# Tuning a minibinder against FabG

FabG is a 3-oxoacyl-[acyl-carrier-protein] reductase, an enzyme of bacterial fatty acid synthesis, and this one comes from Mycobacteriales. The site is a β-strand and the helices around it, with a largely hydrophobic surface and scattered polar and charged residues.

Target sequence: MPCTRVRRADWRALFTDNLETMFFMSQAVAAELVAQRRPGSIVSISSISGMNTAPFHIGYGTAKAAVVAATRTMAVELAGHRIRVNAVAPGVTETAASATYVDADPDRDRRAIAMGRRGRPDEQAGAILFLLSDLSSYITGQTLLVDGGLDLKWTHLGADNTSLFLKDEAFRAAITRWEEP

Starting minibinder, 72 residues: DDDDDDREVATLNLTDDDDGETATLYISATRRRGPGPISRLQLVAVRLSPKLLAKYLPELIRIISPFVARFI

Folding the sequences together gives this model.
Amino acid sequence: MPCTRVRRADWRALFTDNLETMFFMSQAVAAELVAQRRPGSIVSISSISGMNTAPFHIGYGTAKAAVVAATRTMAVELAGHRIRVNAVAPGVTETAASATYVDADPDRDRRAIAMGRRGRPDEQAGAILFLLSDLSSYITGQTLLVDGGLDLKWTHLGADNTSLFLKDEAFRAAITRWEEP
Amino acid sequence: DDDDDDREVATLNLTDDDDGETATLYISATRRRGPGPISRLQLVAVRLSPKLLAKYLPELIRIISPFVARFI
Repeated sequence: MPCTRVRRADWRALFTDNLETMFFMSQAVAAELVAQRRPGSIVSISSISGMNTAPFHIGYGTAKAAVVAATRTMAVELAGHRIRVNAVAPGVTETAASATYVDADPDRDRRAIAMGRRGRPDEQAGAILFLLSDLSSYITGQTLLVDGGLDLKWTHLGADNTSLFLKDEAFRAAITRWEEP
Repeated sequence: DDDDDDREVATLNLTDDDDGETATLYISATRRRGPGPISRLQLVAVRLSPKLLAKYLPELIRIISPFVARFI
């Protein structure tokens, strides 16, 4: 939906589903941990759409950006209670849902994603489990992009991660010498 | 106001028999009716030590991955 045509009811639904569920679940668990004086770790799911732009999905992207903001504030407030609060922000992940609106195209994935492929759900699960566990005991208030470098790859970089605006001959020659033993 | 709420909540209790160490993992998901990918997923762990993580890692990946796949 273009930003000029977003309906209030759809906006509210996106915030309810993507932000309020996160916050009130976090609140309930944090309140219990504080009452019991027990440490813990809370991980929410944001999105690359909350870390970067979300054209035609402004309600979703805004709600996911609010997850990032809430994560930062909760982390500071709960740090004295030994409760860490972090988020994972997925990029393009291979799911049945992504197949319905994002066709698989290896050339597009190589152009758009620095690692040249979509992620798998188990790769997101691994990042989530790291942040949930004491392996990340000094990490709080952070949102971890798990996106194969999608957020970082500028549109002027081609499938080989080199600039589309540089002269091919001179640039290729320089890279070839650099990569030689 | 939860007027179209299809919530799924899972609670996993993890125990290390050797030292009595315990952890609790909560998985909360909400699906809105309608087509398309909707991500309403949050996970909370209470004291997931590296030892408990290592003991349960294959099971935890197996349980979490479908939630990620449904709600990204």

In the starting model, the binder's third strand pairs with the target strand, while its helix lies against the target helix that carries Ala125 and Leu129. All structures here are computed rather than measured, as is every rise, fall or lack of change in affinity. Each mutant is compared with its parent, the best design so far, and all replacements are in the binder.

## Mutant 1

With Asp2→Tyr/Ala45→Val/Leu53→Val, predicted affinity falls sharply. In the parent's third strand, Ala45 makes a backbone hydrogen bond with target Ser41 and rests against target Leu132. Valine loses the bond and most of the packing, perhaps because its branched side chain crowds the paired strands. In the binder helix, Val53 gives up target Leu129 and Leu135 for Ser133, while loop residue Tyr2 only grazes target Asp17. Either valine could be responsible.

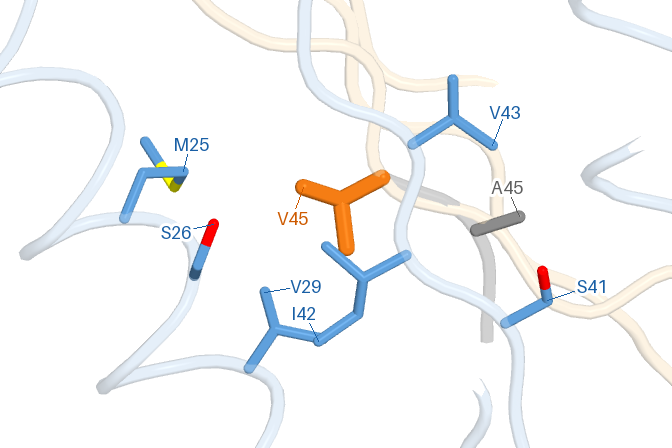
Ala45→Val near target Ser41, Ile42 and Val43, with the parent laid onto the new pose, the old side chain gray, the new one orange and target residues blue. The close-ups each come from a single predicted structure, whose polar contacts are dashed; some don't hold up in repeat predictions, and the text doesn't count them.

## Mutant 2

Predicted affinity falls for Thr30→Asn/Val46→Pro. Both strand positions previously touch the target only lightly. Now Asn30 hydrogen-bonds to target Thr21, and Pro46 meets target Leu33 and forms a backbone bond with target Gly40. These gains do not explain the fall, though proline, which lacks a backbone NH, may strain the strand.

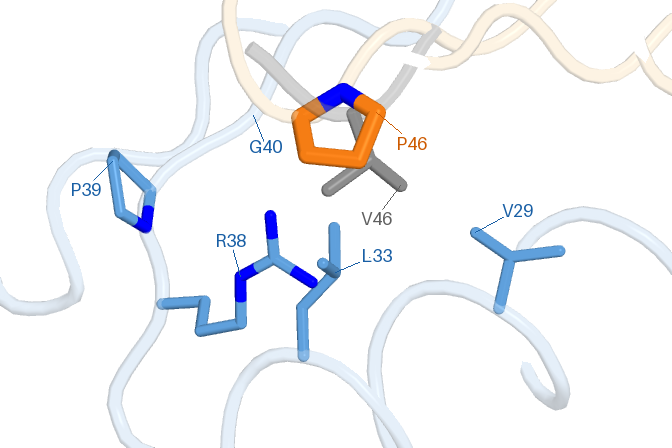
Val46→Pro beside target Leu33, Arg38 and Gly40.

## Mutant 3

Leu25→Ile/Leu53→Lys brings a steep fall in predicted affinity. In the second strand, Ile25 largely loses leucine's contact with target Leu132. Lys53 still reaches target Leu129 and Leu135 and adds Ser133, but it brings a charge to a greasy patch. Shedding water from that charge is plausibly costly, although this mutant cannot separate the replacements.

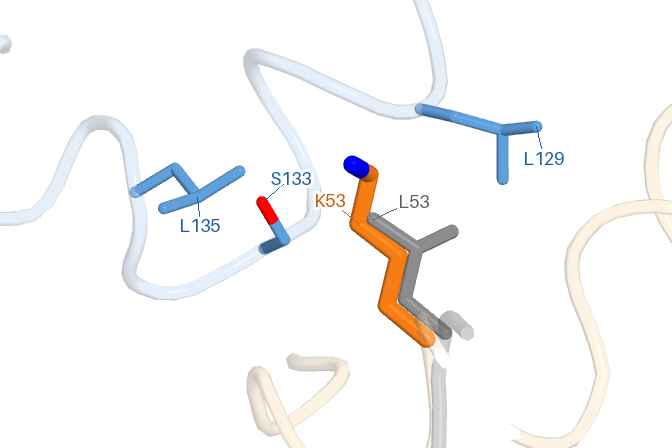
Leu53→Lys among target Leu129, Ser133 and Leu135.

## Mutant 4

Pro37→Ala/Ser39→Pro leaves predicted affinity about the same, and the parent stays. Loop position 37 has no lasting target contact with either side chain. Near the start of the third strand, Pro39 loses serine's backbone hydrogen bond to target Lys64, while binder Ile38 settles against target Tyr60, possibly in compensation.

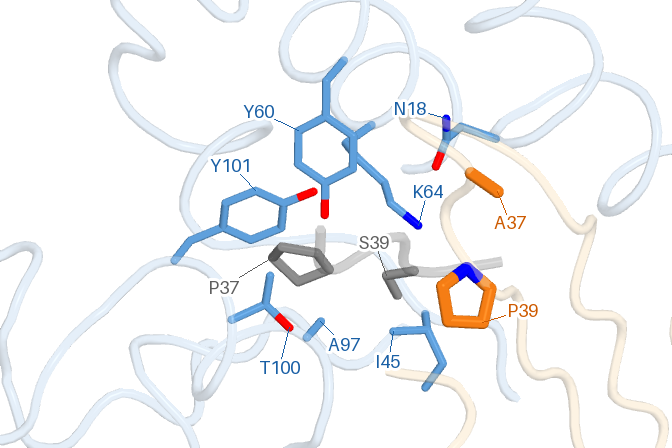
Pro37→Ala/Ser39→Pro with target Asn18, Tyr60 and Lys64.

## Mutant 5

For Ala45→Leu/Ile64→Val, predicted affinity falls a long way. Leu45 keeps alanine's contacts with target Ser41 and Leu132, but binder Leu43 and Leu48 both lose that same Leu132, suggesting that extra bulk displaces the neighbours. Binder Gln42 also loses its hydrogen bond to the backbone of target Met22. In the helix, the shorter Val64 retains target Ala125 but no longer reaches Leu129.

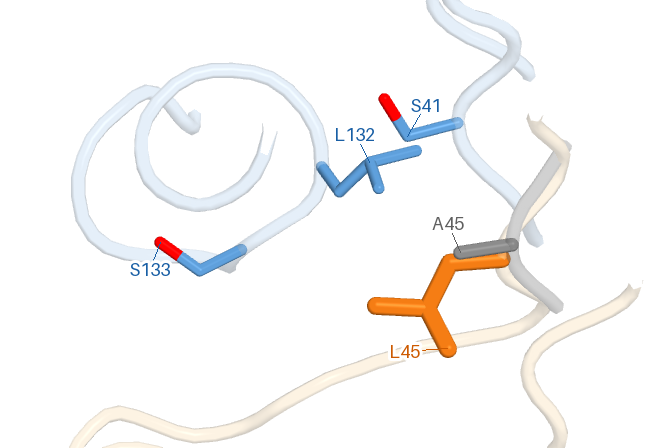
Ala45→Leu next to target Ser41, Leu132 and Ser133.

## Mutant 6

Leu53→Val/Ile64→Pro makes predicted affinity fall heavily. In the parent, both helix residues lean on target Leu129. The mutant cannot be placed reliably, so its contacts are unknown. Proline may break the helix, and valine offers less hydrophobic reach than leucine.

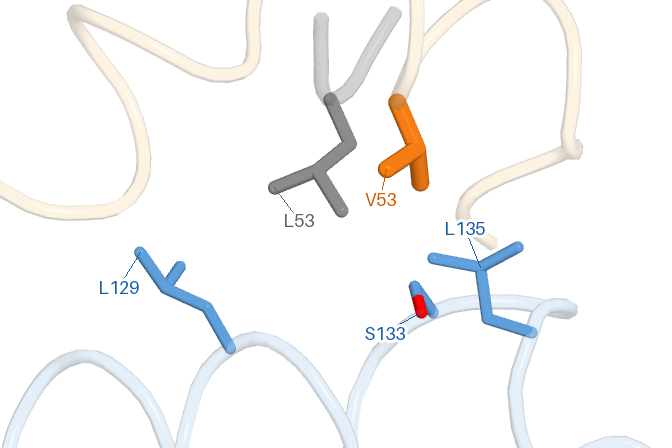
Leu53→Val with target Leu129, Ser133 and Leu135.

## Mutant 7

A large fall in predicted affinity follows Val44→Asn/Ala45→Met/Val46→Arg. Polar Asn44 keeps valine's contact with target Val29 but loses Ile42. Met45 preserves alanine's contacts, yet binder Leu48 again comes away from target Leu132. Arg46 presses on target Leu33 and Arg38, which valine only skims, bringing positive charges together. Lost packing, crowding and repulsion could all contribute along this strand.

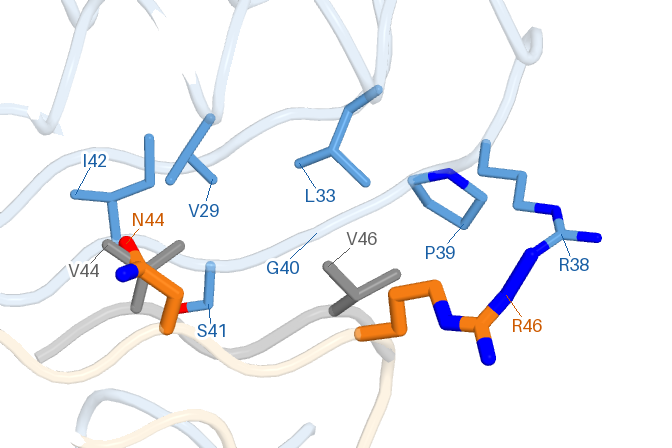
Val44→Asn/Val46→Arg near target Val29, Leu33, Arg38 and Ile42.

## Mutant 8

With Leu41→Met/Gln42→Ser/Ser65→Trp, predicted affinity falls markedly. From mid-strand, the parent's Gln42 hydrogen-bonds to target Ser26, Ser44 and the Met22 backbone, and lies against Met25. Serine appears too short for that network and only brushes Met22. Met41 still contacts target Ile45, and helix residue Trp65 adds target Asp122 to the existing Pro121 contact. The lost hydrogen bonds are a likely cause, though not an isolated one.

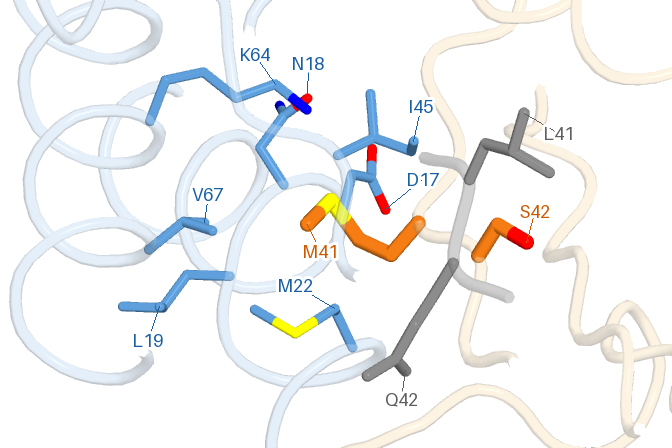
Leu41→Met/Gln42→Ser with target Asn18, Met22 and Ile45.

## Mutant 9

Predicted affinity falls steeply with Asp1→Leu/Leu25→Lys. The parent's terminal Asp1 has no stable target contact, whereas its Leu25 sits against target Leu132. No trustworthy arrangement emerges for the mutant, so it is only a guess that lysine disturbs this hydrophobic contact or the binder's fold.

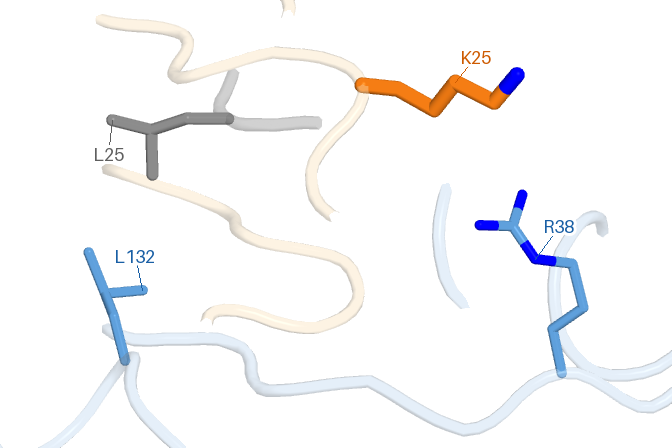
Leu25→Lys, laid onto the parent's pose, with target Arg38 and Leu132.

## Mutant 10

With Ser39→Gly/Arg40→Phe, predicted affinity rises, and this mutant becomes the parent. Arg40 on the third strand forms a salt bridge with target Asp17, whereas Phe40 lies across target Thr21, Met22 and Met25. Flexible, nonpolar methionines suit an aromatic ring, and covering them may be worth more than the salt bridge.

Gly39 loses the backbone bond to target Lys64, but its flexibility could help the ring settle, so the credit belongs to the pair. Nearby, binder Gln42 leaves target Met25, and binder Val46 gains contact with target Arg38.

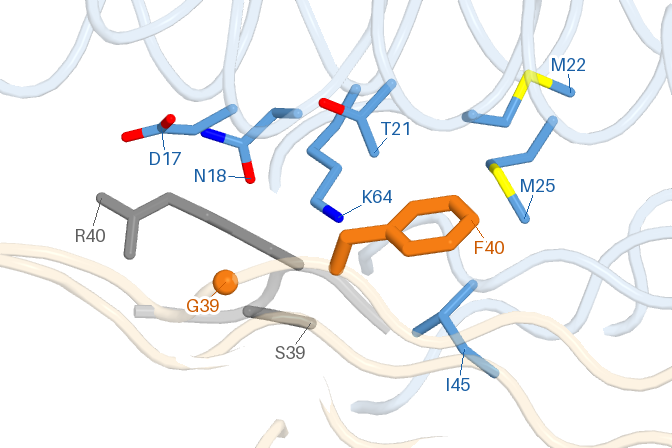
Ser39→Gly/Arg40→Phe with target Asp17, Thr21, Met22 and Met25.

## Mutant 11

Predicted affinity rises for Leu25→Ile/Ile38→Ser/Gly39→Ser, and all three replacements are carried forward. At the start of the third strand, Ile38 only grazes target Asn18, but Ser38 hydrogen-bonds to target Asp17. The restored Ser39 makes a backbone bond to target Asn18. A small hydroxyl side chain plausibly suits this polar edge better than isoleucine does.

Farther away, binder Ser65 gains contact with target Asp122, and binder Ala69 forms a backbone bond with target Ala96. Ile25 again loosens contact with target Leu132, and its tolerance here points toward Lys53 as the trouble in mutant 3.

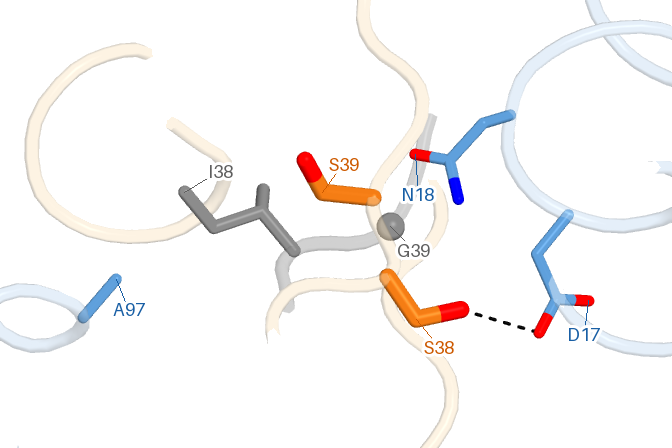
Ile38→Ser/Gly39→Ser beside target Asp17, Asn18 and Ala97.

## Mutant 12

Leu41→Ala/Leu60→Phe produces a sharp fall in predicted affinity. Ala41 keeps the backbone bond and packing with target Ile45, and helix residue Phe60 still meets target Leu129, so the direct contacts explain little. Alanine may leave a gap, or phenylalanine may be too bulky. Elsewhere, binder Gln42 gains contacts, but binder Arg32 stops packing against target Asp17 and the bond to target Ala96 disappears.

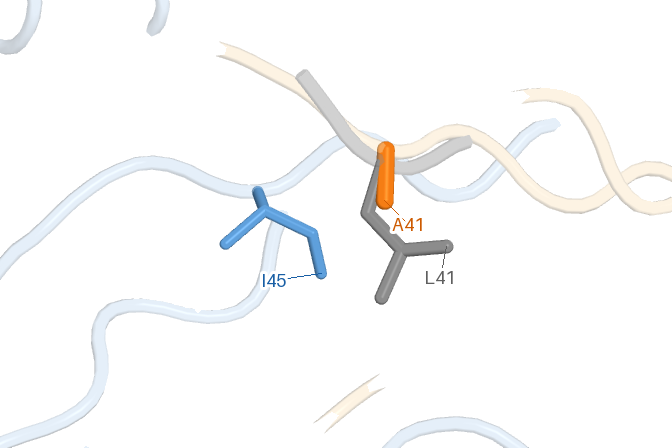
Leu41→Ala against target Ile45.

## Mutant 13

With Val46→Ile/Ile64→Val, predicted affinity hardly moves, and the parent is kept. The larger Ile46 holds target Arg38 and adds Leu33, while the smaller Val64 holds target Ala125 and drops Leu129. These conservative replacements may offset each other, or each may matter little.

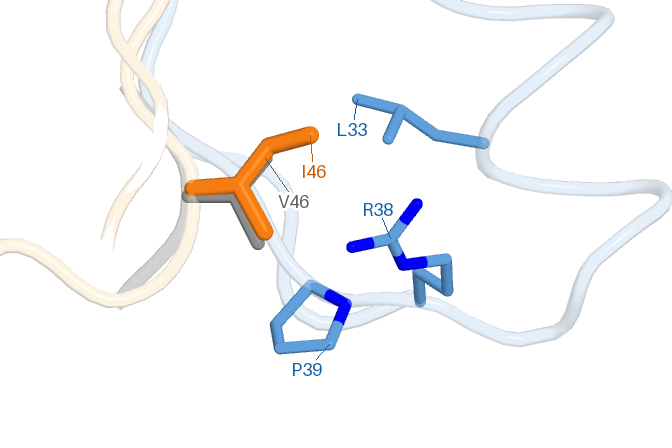
Val46→Ile near target Leu33, Arg38 and Pro39.

## Mutant 14

Tyr26→Gln/Pro37→Asn/Pro50→Lys leaves predicted affinity roughly level and is not adopted. Second-strand position 26 only skims the target before and after. Asn37 loosens proline's contact with target Tyr60, while Lys50, at the start of the helix, keeps target Leu135 and adds Asp134. These positions seem peripheral enough to accept polar side chains.

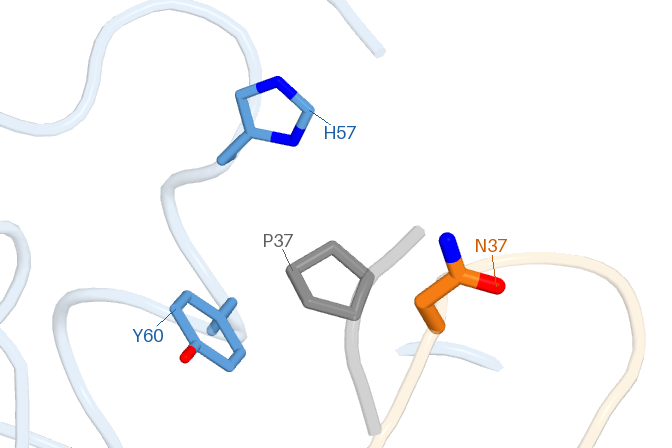
Pro37→Asn with target His57 and Tyr60.

## Mutant 15

For Leu48→Ala/Ala69→Asn, predicted affinity falls greatly. In the loop between strand and helix, Ala48 keeps the backbone bond with target Asp134 and contact with Ser133, but cannot reach Leu132 as leucine does. Asn69 retains alanine's contacts and adds hydrogen bonds to the backbone of target Ala96 and Ala97. The lost hydrophobic packing may outweigh those bonds, though asparagine could carry its own cost.

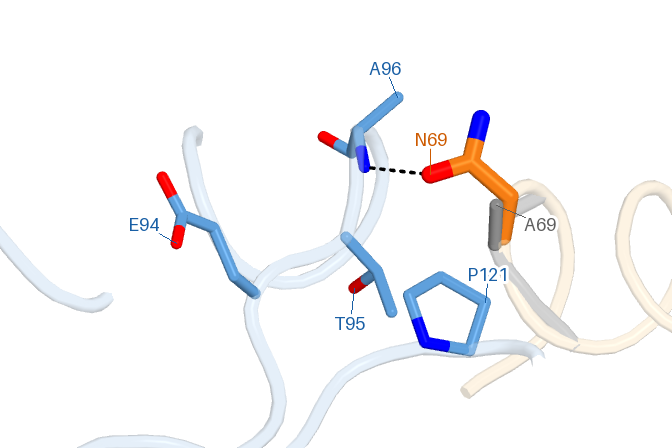
Ala69→Asn near target Thr95, Ala96 and Pro121.

## Mutant 16

Predicted affinity holds about steady with Asp19→Thr/Ser39→Gly/Ile64→Val, so the parent remains. Loop position 19 has no persistent target contact either way, and the backbone bond at binder position 39 switches from target Asn18 to Lys64. Val64 again loses target Leu129 without an evident penalty, which suggests that Leu45 drives the fall in mutant 5.

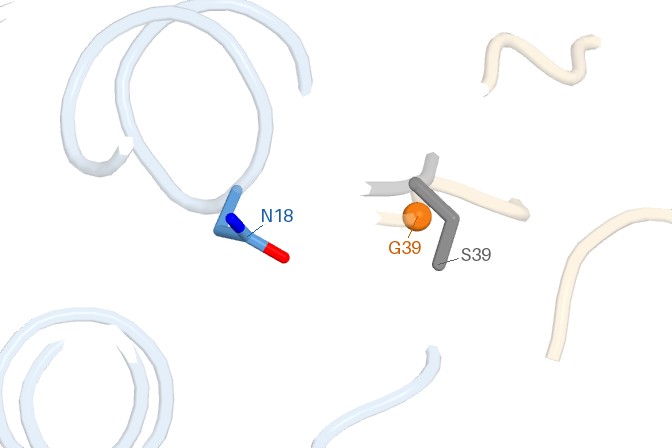
Ser39→Gly with target Asn18.

## Mutant 17

With Arg31→Glu/Leu48→Tyr, predicted affinity falls far below the parent's. Tyr48 keeps leucine's contacts and also reaches target Leu129, which binder Leu53 loses. That loss occurs in neutral mutants 13 and 16 too, so it is not a sufficient explanation. The larger, hydroxyl-bearing ring may fit poorly. On the second strand, Glu31 loses only a faint contact with target Ala97, but its reversed charge could also matter.

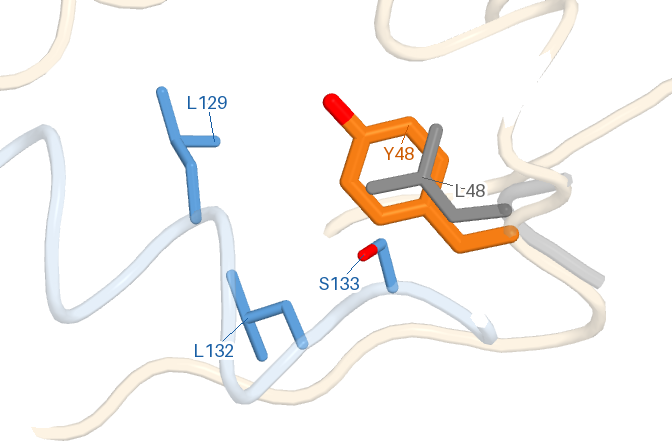
Leu48→Tyr beside target Leu129, Leu132 and Ser133.

## The best design

Mutant 11 is the best overall, with a confidently modelled interface and predicted affinity far above that of the starting design. Its net replacements are Leu25→Ile/Ile38→Ser/Arg40→Phe, since position 39 returns to serine.

Final sequence: DDDDDDREVATLNLTDDDDGETATIYISATRRRGPGPSSFLQLVAVRLSPKLLAKYLPELIRIISPFVARFI

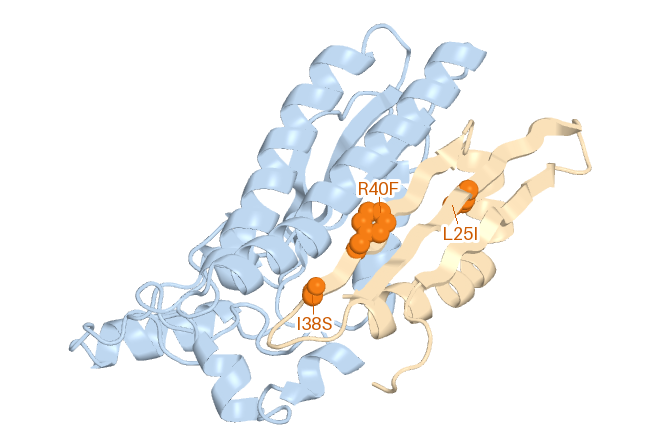
The final complex, with the target pale blue, the binder pale orange and side chains that differ from the start as orange spheres.

## What FabG wants from a binder

Because every mutant combines replacements, preferences at single positions are inferences. The predictions favor a binder strand whose Leu41, Leu43 and Ala45 pair with the backbone of target Ile45, Val43 and Ser41. Along it, they favor a small polar residue at 38 for target Asp17, an aromatic ring at 40 for target Met22 and Met25, a long hydrogen-bonding side chain at 42 for target Ser26 and Ser44, and a hydrophobic one at 44. Binder position 45 appears to need a small residue, as every mutant that enlarges it fares much worse.

Beyond the strand, the predictions favor binder leucines at 48 and 53 over target Leu129, Leu132 and Leu135, with binder Leu60, Ile61 and Ile64 continuing the hydrophobic face. Binder positions 19, 26, 37, 39 and 50 look tolerant, as do 46 and 64 for swaps between valine and isoleucine. The models argue against lysine facing the target's leucine patch, arginine beside target Arg38, proline at binder positions 46 or 64, and shortening binder Leu41, Gln42 or Leu48.